Target, the putative disulfide oxidoreductase YuzD from Bacillales: MIVIKVYGAEKKCPSCVNLPSSRETAEWLEAAIQRKYPEDTPEVEHIDIEDRSSGKDPVAEKVRQEEYFYPLVTVNGTVVAEGNPRLKVIYKEIDKTKEYRSDTTAK

Starting binder, a nanobody numbered sequentially along its chain: QVQLVESGGGLVRPGGSLRLSCAASGSFFDINSAGWYRQAPGKQRELVARINDEGRTKYADSVKGRFTISRDNAKNAVYLQMNSLKPEDTAVYYCNARYTYDVENEYWGQGTQVTVSS

Structure prediction before any mutation:
């Protein structure tokens, strides 16, 4: 299963004043991913790094303690964006991951 | 493998300036973000500055207004312009880069010494 996670610090992101929230980014990305991969669709999750219910995610804990740019986007734990994601980059990583697992439905 | 090589360190008097450079063996176009950290003897390594592929920057409070990070993807380089240097800036400075598509998502340089002394 391919899982895409979009991390954000919505309450403490000064550089996000005029940018979409990390939740809005996750929603936009989910729609694009569903259109691109209508079969075997990667899952898209939003994670608020300040929400204690997300505190068990090891990437969220690391990101809170280190200097990252938000939104942070991962594909199965591989960072593909520190800031606004680019669809071509994400698609490339999804396709690479499907090829590695030999469960790609190609098309 | 990706290699990061720092240069531009040295000995400088208080109030002086230095420009650090970090050269990468790969394209910086594939770098999500890059930055500079420093470690003084007996102290923990600390963030100095970072820059992402959009040009957004972050600085430690202790260097704001004095240090400027920049990147030049055509030259595969990240720079740290350090002005108004203080003895407290004495440290080994390390370049760090995070790459897209790498199972190891982070690379460190070997470090360059900056010494600010009379």
């Amino acid at each position: 299963m391919i899982v895409i996670k979009v991390y954000g610090a919505e309450k403490k992101c000064p550089s996000c004043v005029n940018l979409p929230s990390s939740r809005e980014t996750a929603e936009w990305l989910e729609a694009a991913i569903q259109r691109k991969y209508p079969e075997d669709t990667p899952e898209v999750e939003h994670i608020d790094i300040e929400d204690r219910s997300s505190g068990k995610d090891p990437v969220a804990e690391k990101v809170r303690q280190e200097e990252y740019f938000y939104p942070l986007v991962t594909v199965n734990g591989t960072v593909v964006a520190e800031g606004n994601p680019r669809l071509k980059v994400i698609y490339k990583e999804i396709d690479k991951t499907k090829e590695y697992r030999s469960d790609t439905t190609a098309k | 493998q990706v290699q990061l090589v720092e240069s531009g360190g040295g000995l400088v008097r208080p109030g002086g300036s230095l420009r650090l450079s970090c050269a990468a063996s790969g394209s910086f176009f594939d770098i999500n973000s890059a930055g500079w950290y420093r470690q003084a003897p007996g102290k923990q390594r600390e963030l100095v500055a970072r820059i992402n592929d959009e040009g957004r920057t972050k600085y430690a409070d202790s260097v704001k207004g004095r240090f400027t990070i920049s990147r030049d993807n055509a030259k595969n380089a990240v720079y740290l312009q350090m002005n108004s240097l203080k003895p407290e800036d004495t440290a080994v400075y390390y370049c760090n880069a995070r790459y897209t598509y790498d199972v190891e998502n982070e690379y460190w340089g070997q470090g360059t010494q900056v010494t600010v002394s009379s």

The site spans a target loop running from Glu66 to Tyr70, a strand carrying Val79, Val80 and Glu82, and nearby Asn84 and helical Val89. It mixes acidic side chains with aromatic and aliphatic surfaces. The binder meets it with its three variable loops, CDR1, CDR2 and CDR3, and a little framework.

Every structure and outcome here is a computer prediction, not a laboratory measurement. Each round makes one or two swaps in the parent, the best binder so far, and compares the result with it.

## Round 1: position 56

Problem: Binder Arg56, in CDR2, rests on target Phe69 and hydrogen-bonds to the Tyr70 backbone. Predict the outcome of Arg56→Tyr on complex formation.

Solution: Complex formation is predicted to be disfavoured, so the parent stays. Tyrosine still meets Phe69, but the hydrogen bond goes, as do binder contacts with target Val80 and Glu82. The ring probably cannot replace arginine's polar tip.

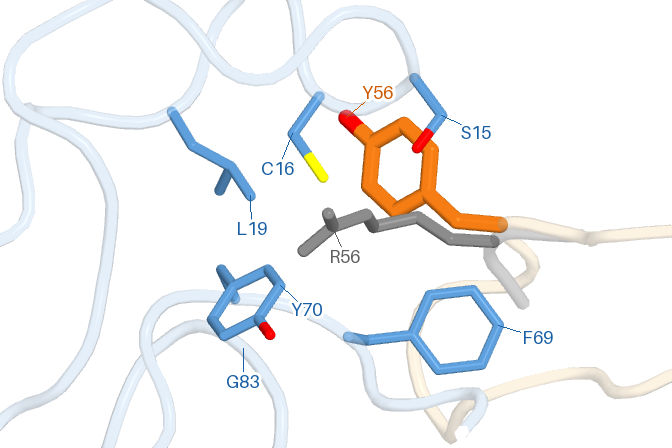
Arg56→Tyr near target Phe69 and Tyr70, with the old side chain gray, the new one orange and target residues blue. Throughout, dashed lines are the polar contacts of just the one model drawn; the description keeps to bonds found in a majority of the models.

## Round 2: positions 52 and 56

Problem: Binder Asn52, also in CDR2, touches target Phe69 and hydrogen-bonds to the Glu82 backbone, while Arg56 engages Phe69 and Tyr70. Would Asn52→Ala + Arg56→Tyr be a gain or a loss for binding?

Solution: A large predicted loss, with no reliable docking. Tyr56 alone does less harm, so removing the Asn52 amide probably adds to the damage.

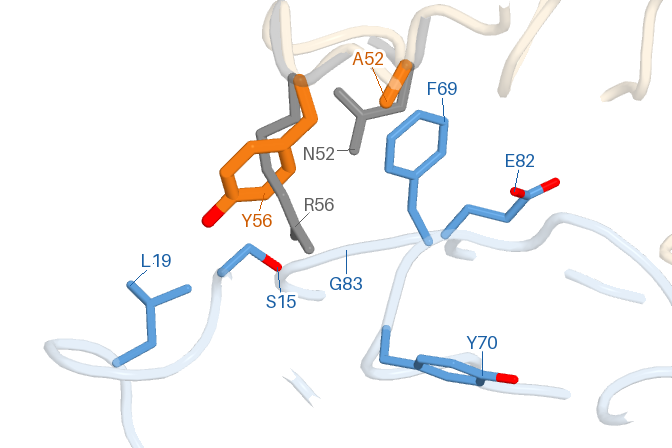
Overlay of Asn52→Ala + Arg56→Tyr near target Phe69, Tyr70 and Glu82.

## Round 3: position 101

Problem: Binder Tyr101, in CDR3, lies against target Val89, Lys92 and Glu93 and hydrogen-bonds to the Val89 backbone. In what direction, if any, would Tyr101→Gly move binding?

Solution: Upward, by prediction, and this becomes the parent. Gly101 makes a backbone-to-backbone hydrogen bond with target Val79, and binder Val103 now reaches target Lys62 and Val79. Shedding the ring seems to let the loop settle along the strand.

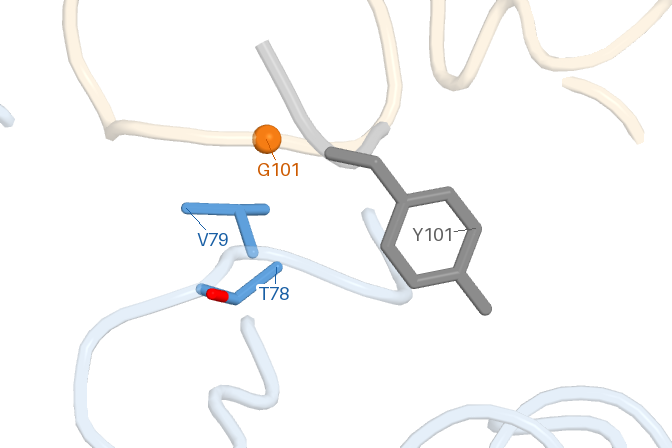
Overlay of Tyr101→Gly beside target Thr78 and Val79.

## Round 4: positions 50 and 98

Problem: Binder Arg50 (CDR2) leans on target Phe69. Arg98 (CDR3) forms salt bridges with target Glu66 and Glu82 and hydrogen-bonds to Tyr68 and the Glu67 backbone. Predict the outcome of Arg50→Tyr + Arg98→Leu.

Solution: Complex formation is predicted to be strongly disfavoured, and no convincing arrangement emerges. Taking two positive charges from an acidic site is a likely cause, though the swaps cannot be judged separately.

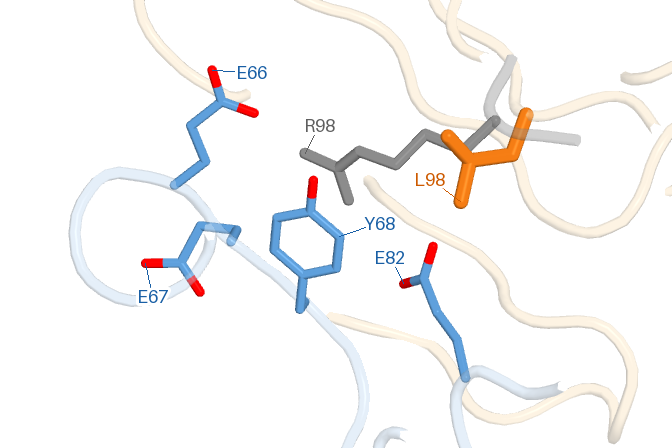
Overlay of Arg98→Leu among target Glu66, Glu67, Tyr68 and Glu82.

## Round 5: positions 54 and 100

Problem: Binder Glu54 (CDR2) hydrogen-bonds to the side chain and backbone of target Asn84, and Thr100 (CDR3) touches target Val80. Would Glu54→Ala + Thr100→Leu be a gain or a loss?

Solution: A predicted gain, and both swaps join Gly101 in the parent. Leu100 covers target Val79 and Val80, a natural hydrophobic match. Ala54 still touches Asn84, while binder Asp53 takes up hydrogen bonding to it and Arg56 reaches the target Gly83 backbone. Binder Asn32 and Ser33 give up some packing. This round alone cannot divide the credit.

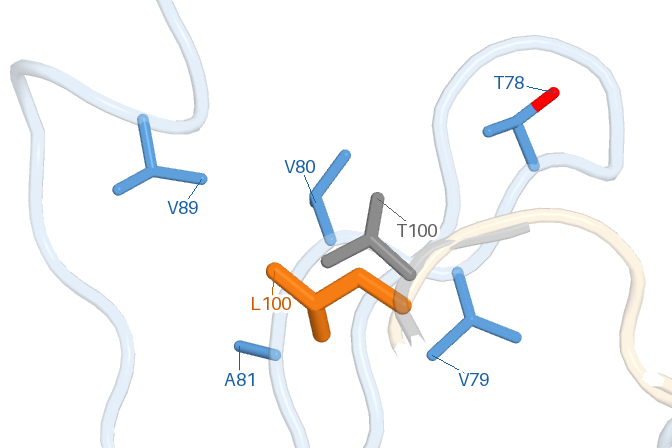
Thr100→Leu beside target Val79 and Val80.

## Round 6: position 54

Problem: Binder Ala54 sits against target Asn84. In what direction would Ala54→Glu move binding?

Solution: Sharply downward, in the prediction. Glutamate regains its bonds to Asn84, but binder Asp53 loses hold of that residue and Arg56 loses target Gly83. With Leu100 unchanged, this isolates the value of alanine, which probably leaves its neighbours room to bond.

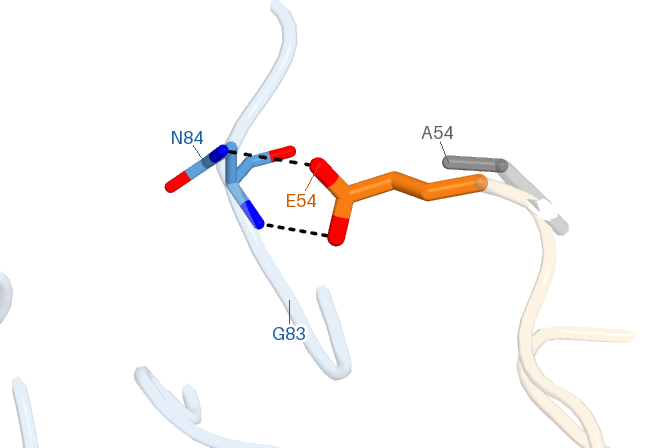
Ala54→Glu near target Gly83 and Asn84.

## Round 7: positions 58 and 104

Problem: Binder Lys58 (CDR2) pairs with target Glu67, hydrogen-bonds to the Tyr68 backbone and touches Phe69. Glu104 (CDR3) lies against target Lys62. Predict the outcome of Lys58→Arg + Glu104→Ala.

Solution: Complex formation is predicted to be much less favourable. Arg58 keeps Tyr68 and Phe69 but misses the Glu67 salt bridge, despite its charge. Ala104 makes no lasting contact, binder Glu106 loses its salt bridge to Lys62, and Leu100 leaves target Val79. Either swap could be responsible.

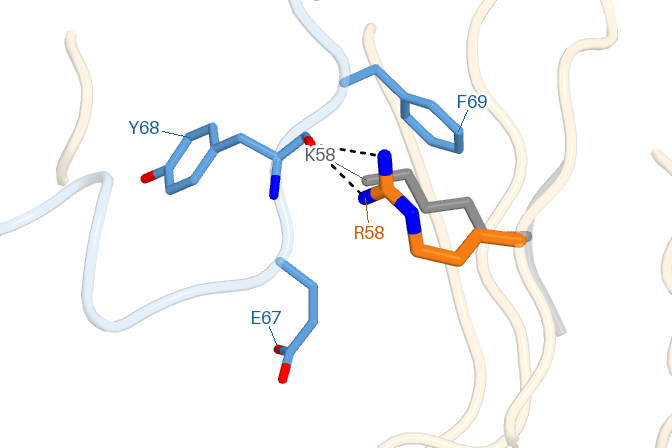
Lys58→Arg near target Glu67, Tyr68 and Phe69.

## Round 8: position 33

Problem: Binder Ser33, in CDR1, hydrogen-bonds to target Glu82. Would Ser33→Lys be a gain or a loss?

Solution: A heavy predicted loss, with no dependable placement on the target. Lysine complements glutamate in charge, but is probably too long for a spot that serine fits.

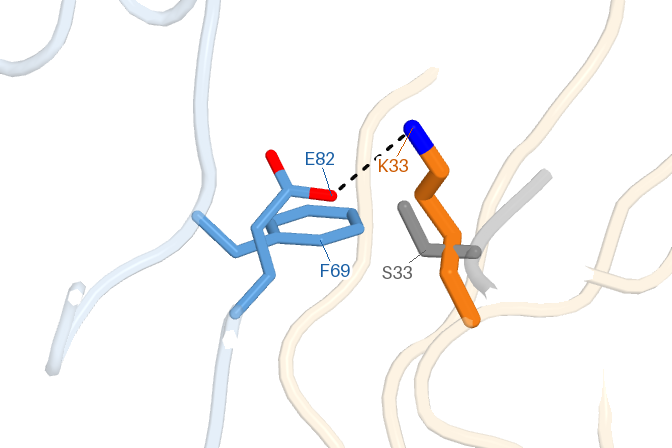
Ser33→Lys near target Phe69 and Glu82.

## Round 9: positions 56 and 98

Problem: Binder Arg56 touches target Phe69 and bonds to the Tyr70 and Gly83 backbones. Arg98 bridges target Glu66 and Glu82. Which way would Arg56→Gly + Arg98→Ser move binding?

Solution: Far downward, the prediction says, and the docking becomes uncertain. Glycine and serine lack both the reach and the charge of arginine, but their shares of the harm are unknown.

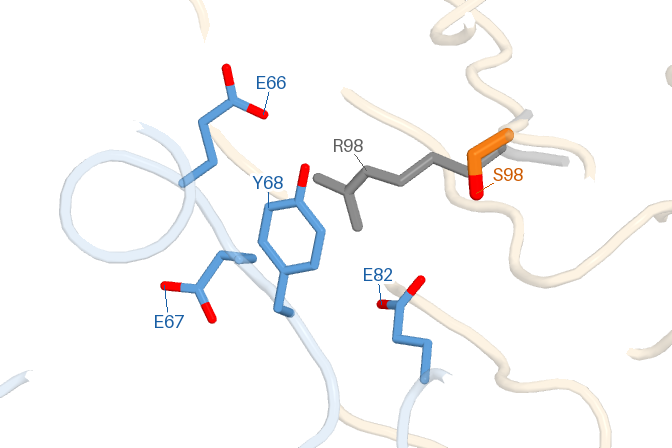
Overlay of Arg98→Ser among target Glu66, Glu67, Tyr68 and Glu82.

## Round 10: positions 52 and 54

Problem: Binder Asn52 contacts target Phe69 and the Glu82 backbone, and Ala54 touches target Asn84. Predict the outcome of Asn52→Leu + Ala54→Glu.

Solution: Complex formation is predicted to be strongly disfavoured. Leu52 lies against Phe69 and Glu82 without a hydrogen bond, and Glu54 bonds to the Asn84 backbone. The binder shifts, parting its Leu47 from target Glu67 and its Asp53 from Asn84. Glu54 is costly even alone, so leucine's effect is unclear.

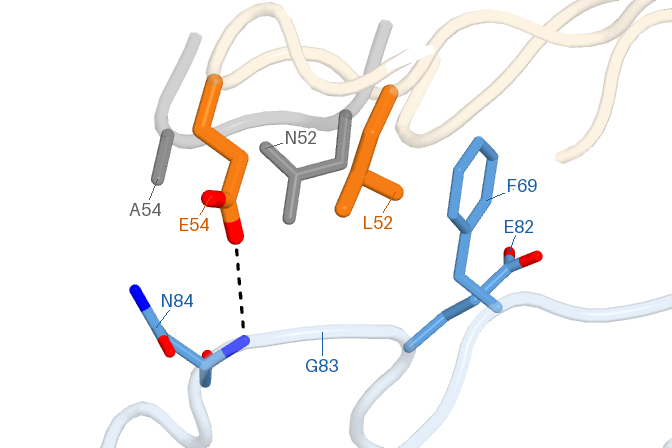
Asn52→Leu + Ala54→Glu near target Phe69, Glu82 and Asn84.

## Round 11: position 56

Problem: In the current parent, binder Arg56 bonds to the backbone of target Gly83 as well as Tyr70, and touches Phe69. Would Arg56→Tyr be a gain or a loss here?

Solution: A predicted loss. Tyrosine meets target Leu19 and Phe69 but makes neither hydrogen bond, and binder Leu100 slips off target Val79. The added hydrophobic contact apparently does not compensate.

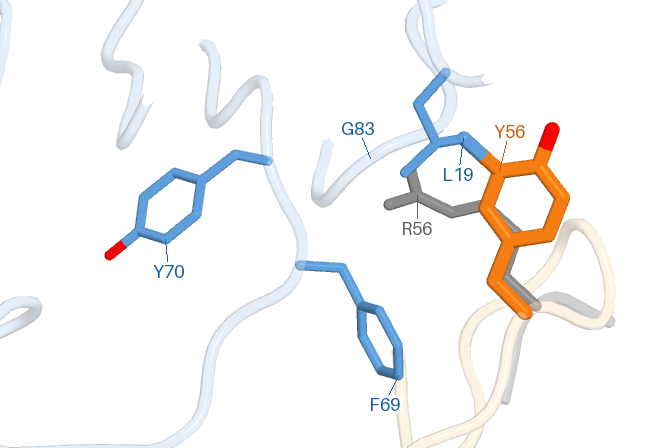
Arg56→Tyr among target Leu19, Phe69, Tyr70 and Gly83.

## Round 12: position 56

Problem: Binder Arg56 again starts out engaging target Phe69, Tyr70 and Gly83. In what direction would Arg56→Val move binding?

Solution: Downward, as modelled. Valine keeps only Phe69, and binder Leu100 again leaves target Val79. Both a small and a large replacement retain the Phe69 contact yet fall short, suggesting that arginine's backbone bonds are what matter.

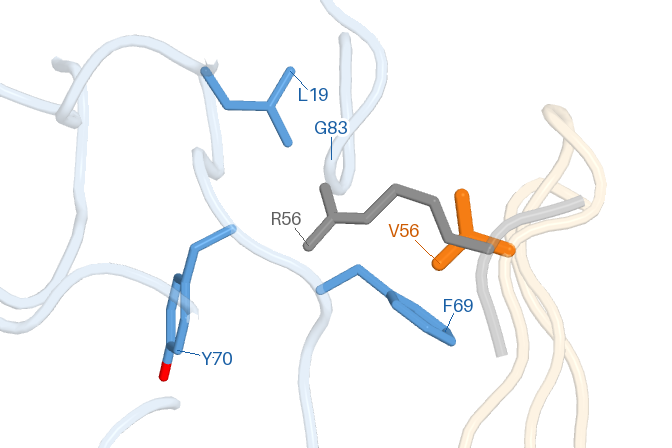
Arg56→Val among target Leu19, Phe69, Tyr70 and Gly83.

## Round 13: positions 52 and 53

Problem: Binder Asn52 sits between target Phe69 and Glu82. Its neighbour Asp53 hydrogen-bonds to target Asn84 and forms a salt bridge with Arg86. Predict the outcome of Asn52→Tyr + Asp53→Asn.

Solution: Complex formation is predicted to suffer greatly, leaving no trustworthy arrangement. Tyrosine may crowd the site, and neutral Asn53 cannot form a salt bridge. Either or both could matter.

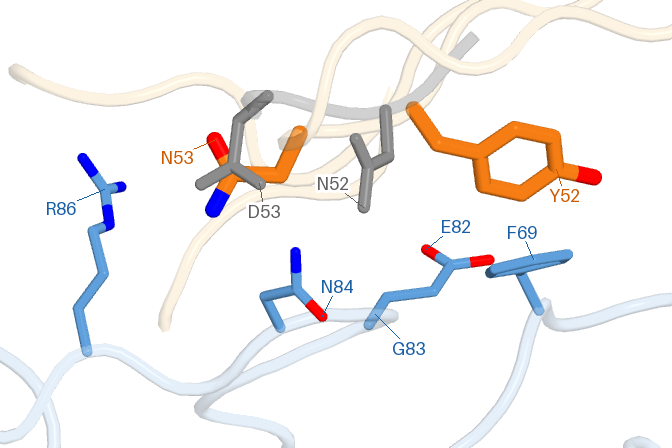
Asn52→Tyr + Asp53→Asn near target Phe69, Glu82, Asn84 and Arg86.

## Round 14: position 52

Problem: Binder Asn52 touches target Phe69 and hydrogen-bonds to the Glu82 backbone. Would Asn52→Gln be a gain or a loss?

Solution: A large predicted loss, and the binder finds no clear seat. Glutamine offers the same amide one carbon farther out, so the position seems to demand an exact reach.

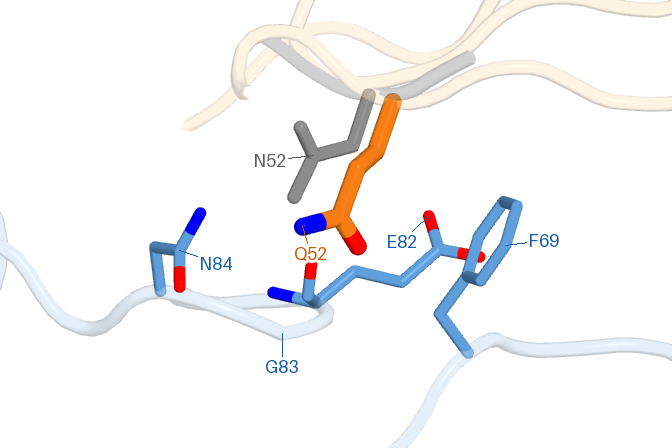
Asn52→Gln near target Phe69 and Glu82.

## Round 15: positions 51 and 103

Problem: Binder Ile51 (CDR2) only grazes target Phe69, while Val103 (CDR3) rests on target Lys62 and Val79. Which way would Ile51→Val + Val103→Gly move binding?

Solution: Steeply downward, by prediction. Val51 brushes Phe69 as before, but Gly103 holds no steady contact. Binder Leu100 loses Val79, and Glu104 and Glu106 lose Lys62. The losses cluster in CDR3, which points to Gly103 without isolating it.

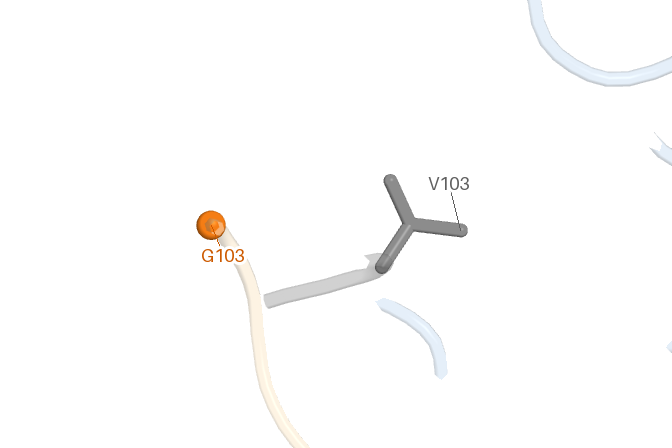
Overlay of Val103→Gly, with no target residue near enough to draw.

## Round 16: positions 51 and 53

Problem: Binder Ile51 lies at the edge of target Phe69, and Asp53 engages target Asn84 and Arg86. Predict the outcome of Ile51→Pro + Asp53→Asn.

Solution: Complex formation is predicted to be heavily disfavoured, with no reliable docking. Proline may distort the backbone leading into CDR2, while Asn53 lacks the charge that pairs with Arg86. The two effects cannot be separated.

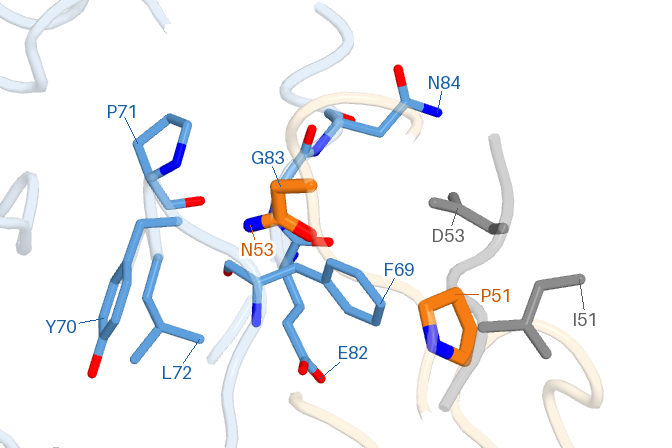
Overlay of Ile51→Pro + Asp53→Asn near target Phe69, Glu82 and Asn84.

## Round 17: position 52

Problem: Binder Asn52 rests on target Phe69 and directs its amide at the Glu82 backbone. Would Asn52→Asp be a gain or a loss?

Solution: A severe predicted loss, with no well-defined complex. Aspartate matches the size but cannot donate a side-chain hydrogen bond, and it brings negative charge near Glu82. Taken with glutamine, this suggests that both length and chemistry count.

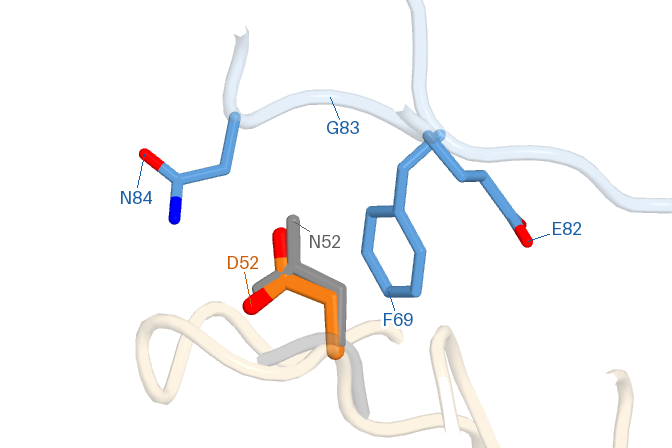
Overlay of Asn52→Asp near target Phe69 and Glu82.

## Round 18: position 33

Problem: The hydroxyl of binder Ser33 bonds to target Glu82. In what direction would Ser33→Asp move binding?

Solution: Far downward, as computed. Asp33 sits close to Glu82, and the like charges probably repel. Binder Arg56 picks up target Leu19, but Leu100 and Glu104 lose target Val79 and Lys62. Since lysine also fares badly, a small neutral residue seems to suit this spot.

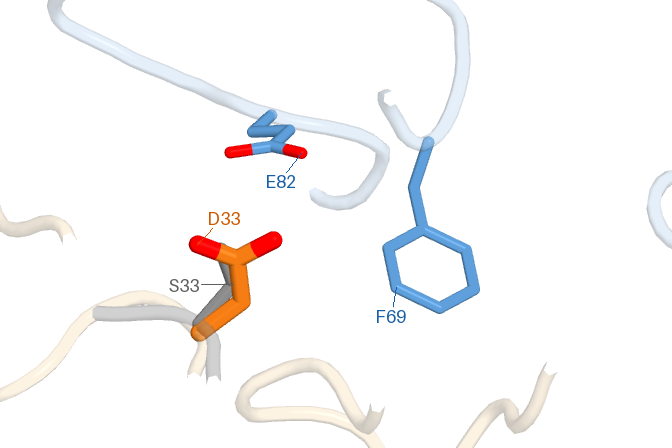
Ser33→Asp near target Phe69 and Glu82.

## Round 19: position 101

Problem: Binder Gly101 makes a backbone hydrogen bond with target Val79. Predict the outcome of Gly101→Tyr.

Solution: Complex formation is predicted to be strongly disfavoured. Tyrosine keeps that bond and adds contacts with target Val80, Val89 and Glu93, yet binder Leu100 loses Val79 and Glu104 loses target Lys62. Glycine's advantage therefore probably lies in how the whole loop settles, beyond the one hydrogen bond.

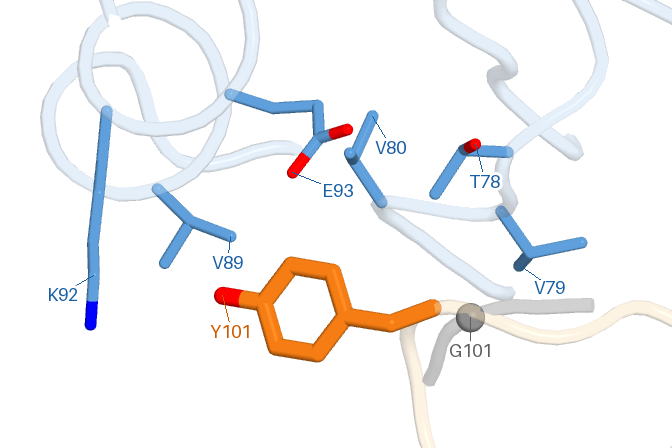
Gly101→Tyr near target Val79, Val80, Val89 and Glu93.

## What the target wants

The best design is the parent from round 5, carrying Glu54→Ala + Thr100→Leu + Tyr101→Gly. It is predicted to bind far better than the starting nanobody, with a confidently modelled interface.

Final sequence: QVQLVESGGGLVRPGGSLRLSCAASGSFFDINSAGWYRQAPGKQRELVARINDAGRTKYADSVKGRFTISRDNAKNAVYLQMNSLKPEDTAVYYCNARYLGDVENEYWGQGTQVTVSS

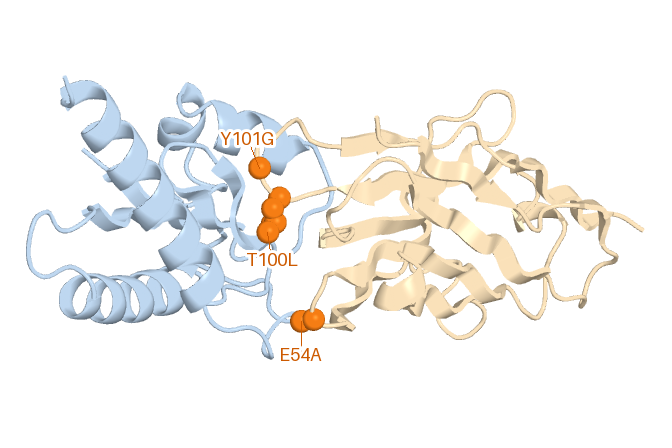
The whole final complex, with the target pale blue, the binder pale orange and the changed side chains as orange spheres.

The predictions favour a precise polar fit around target Phe69 and Glu82: small, neutral Ser33, the short amide of Asn52, and Arg56 reaching the target backbone. They also support keeping binder Arg98 and Lys58 against the acidic residues, Arg50 on Phe69, and Asp53 against Asn84 and Arg86, although these are only changed alongside other swaps.

Along the target strand, the favoured CDR3 places hydrophobic Leu100 and Val103 by Val79, with acidic Glu104 and Glu106 beside Lys62, though none is tested alone. The evidence is firmer for the small residues Ala54 and Gly101, which appear to let their neighbours engage.

The predictions argue against charge at binder position 33, even close substitutes for Asn52, trading Arg56 for packing alone, and restoring Glu54 or Tyr101. At this site, a side chain that gains contacts of its own can still cost the binder more elsewhere.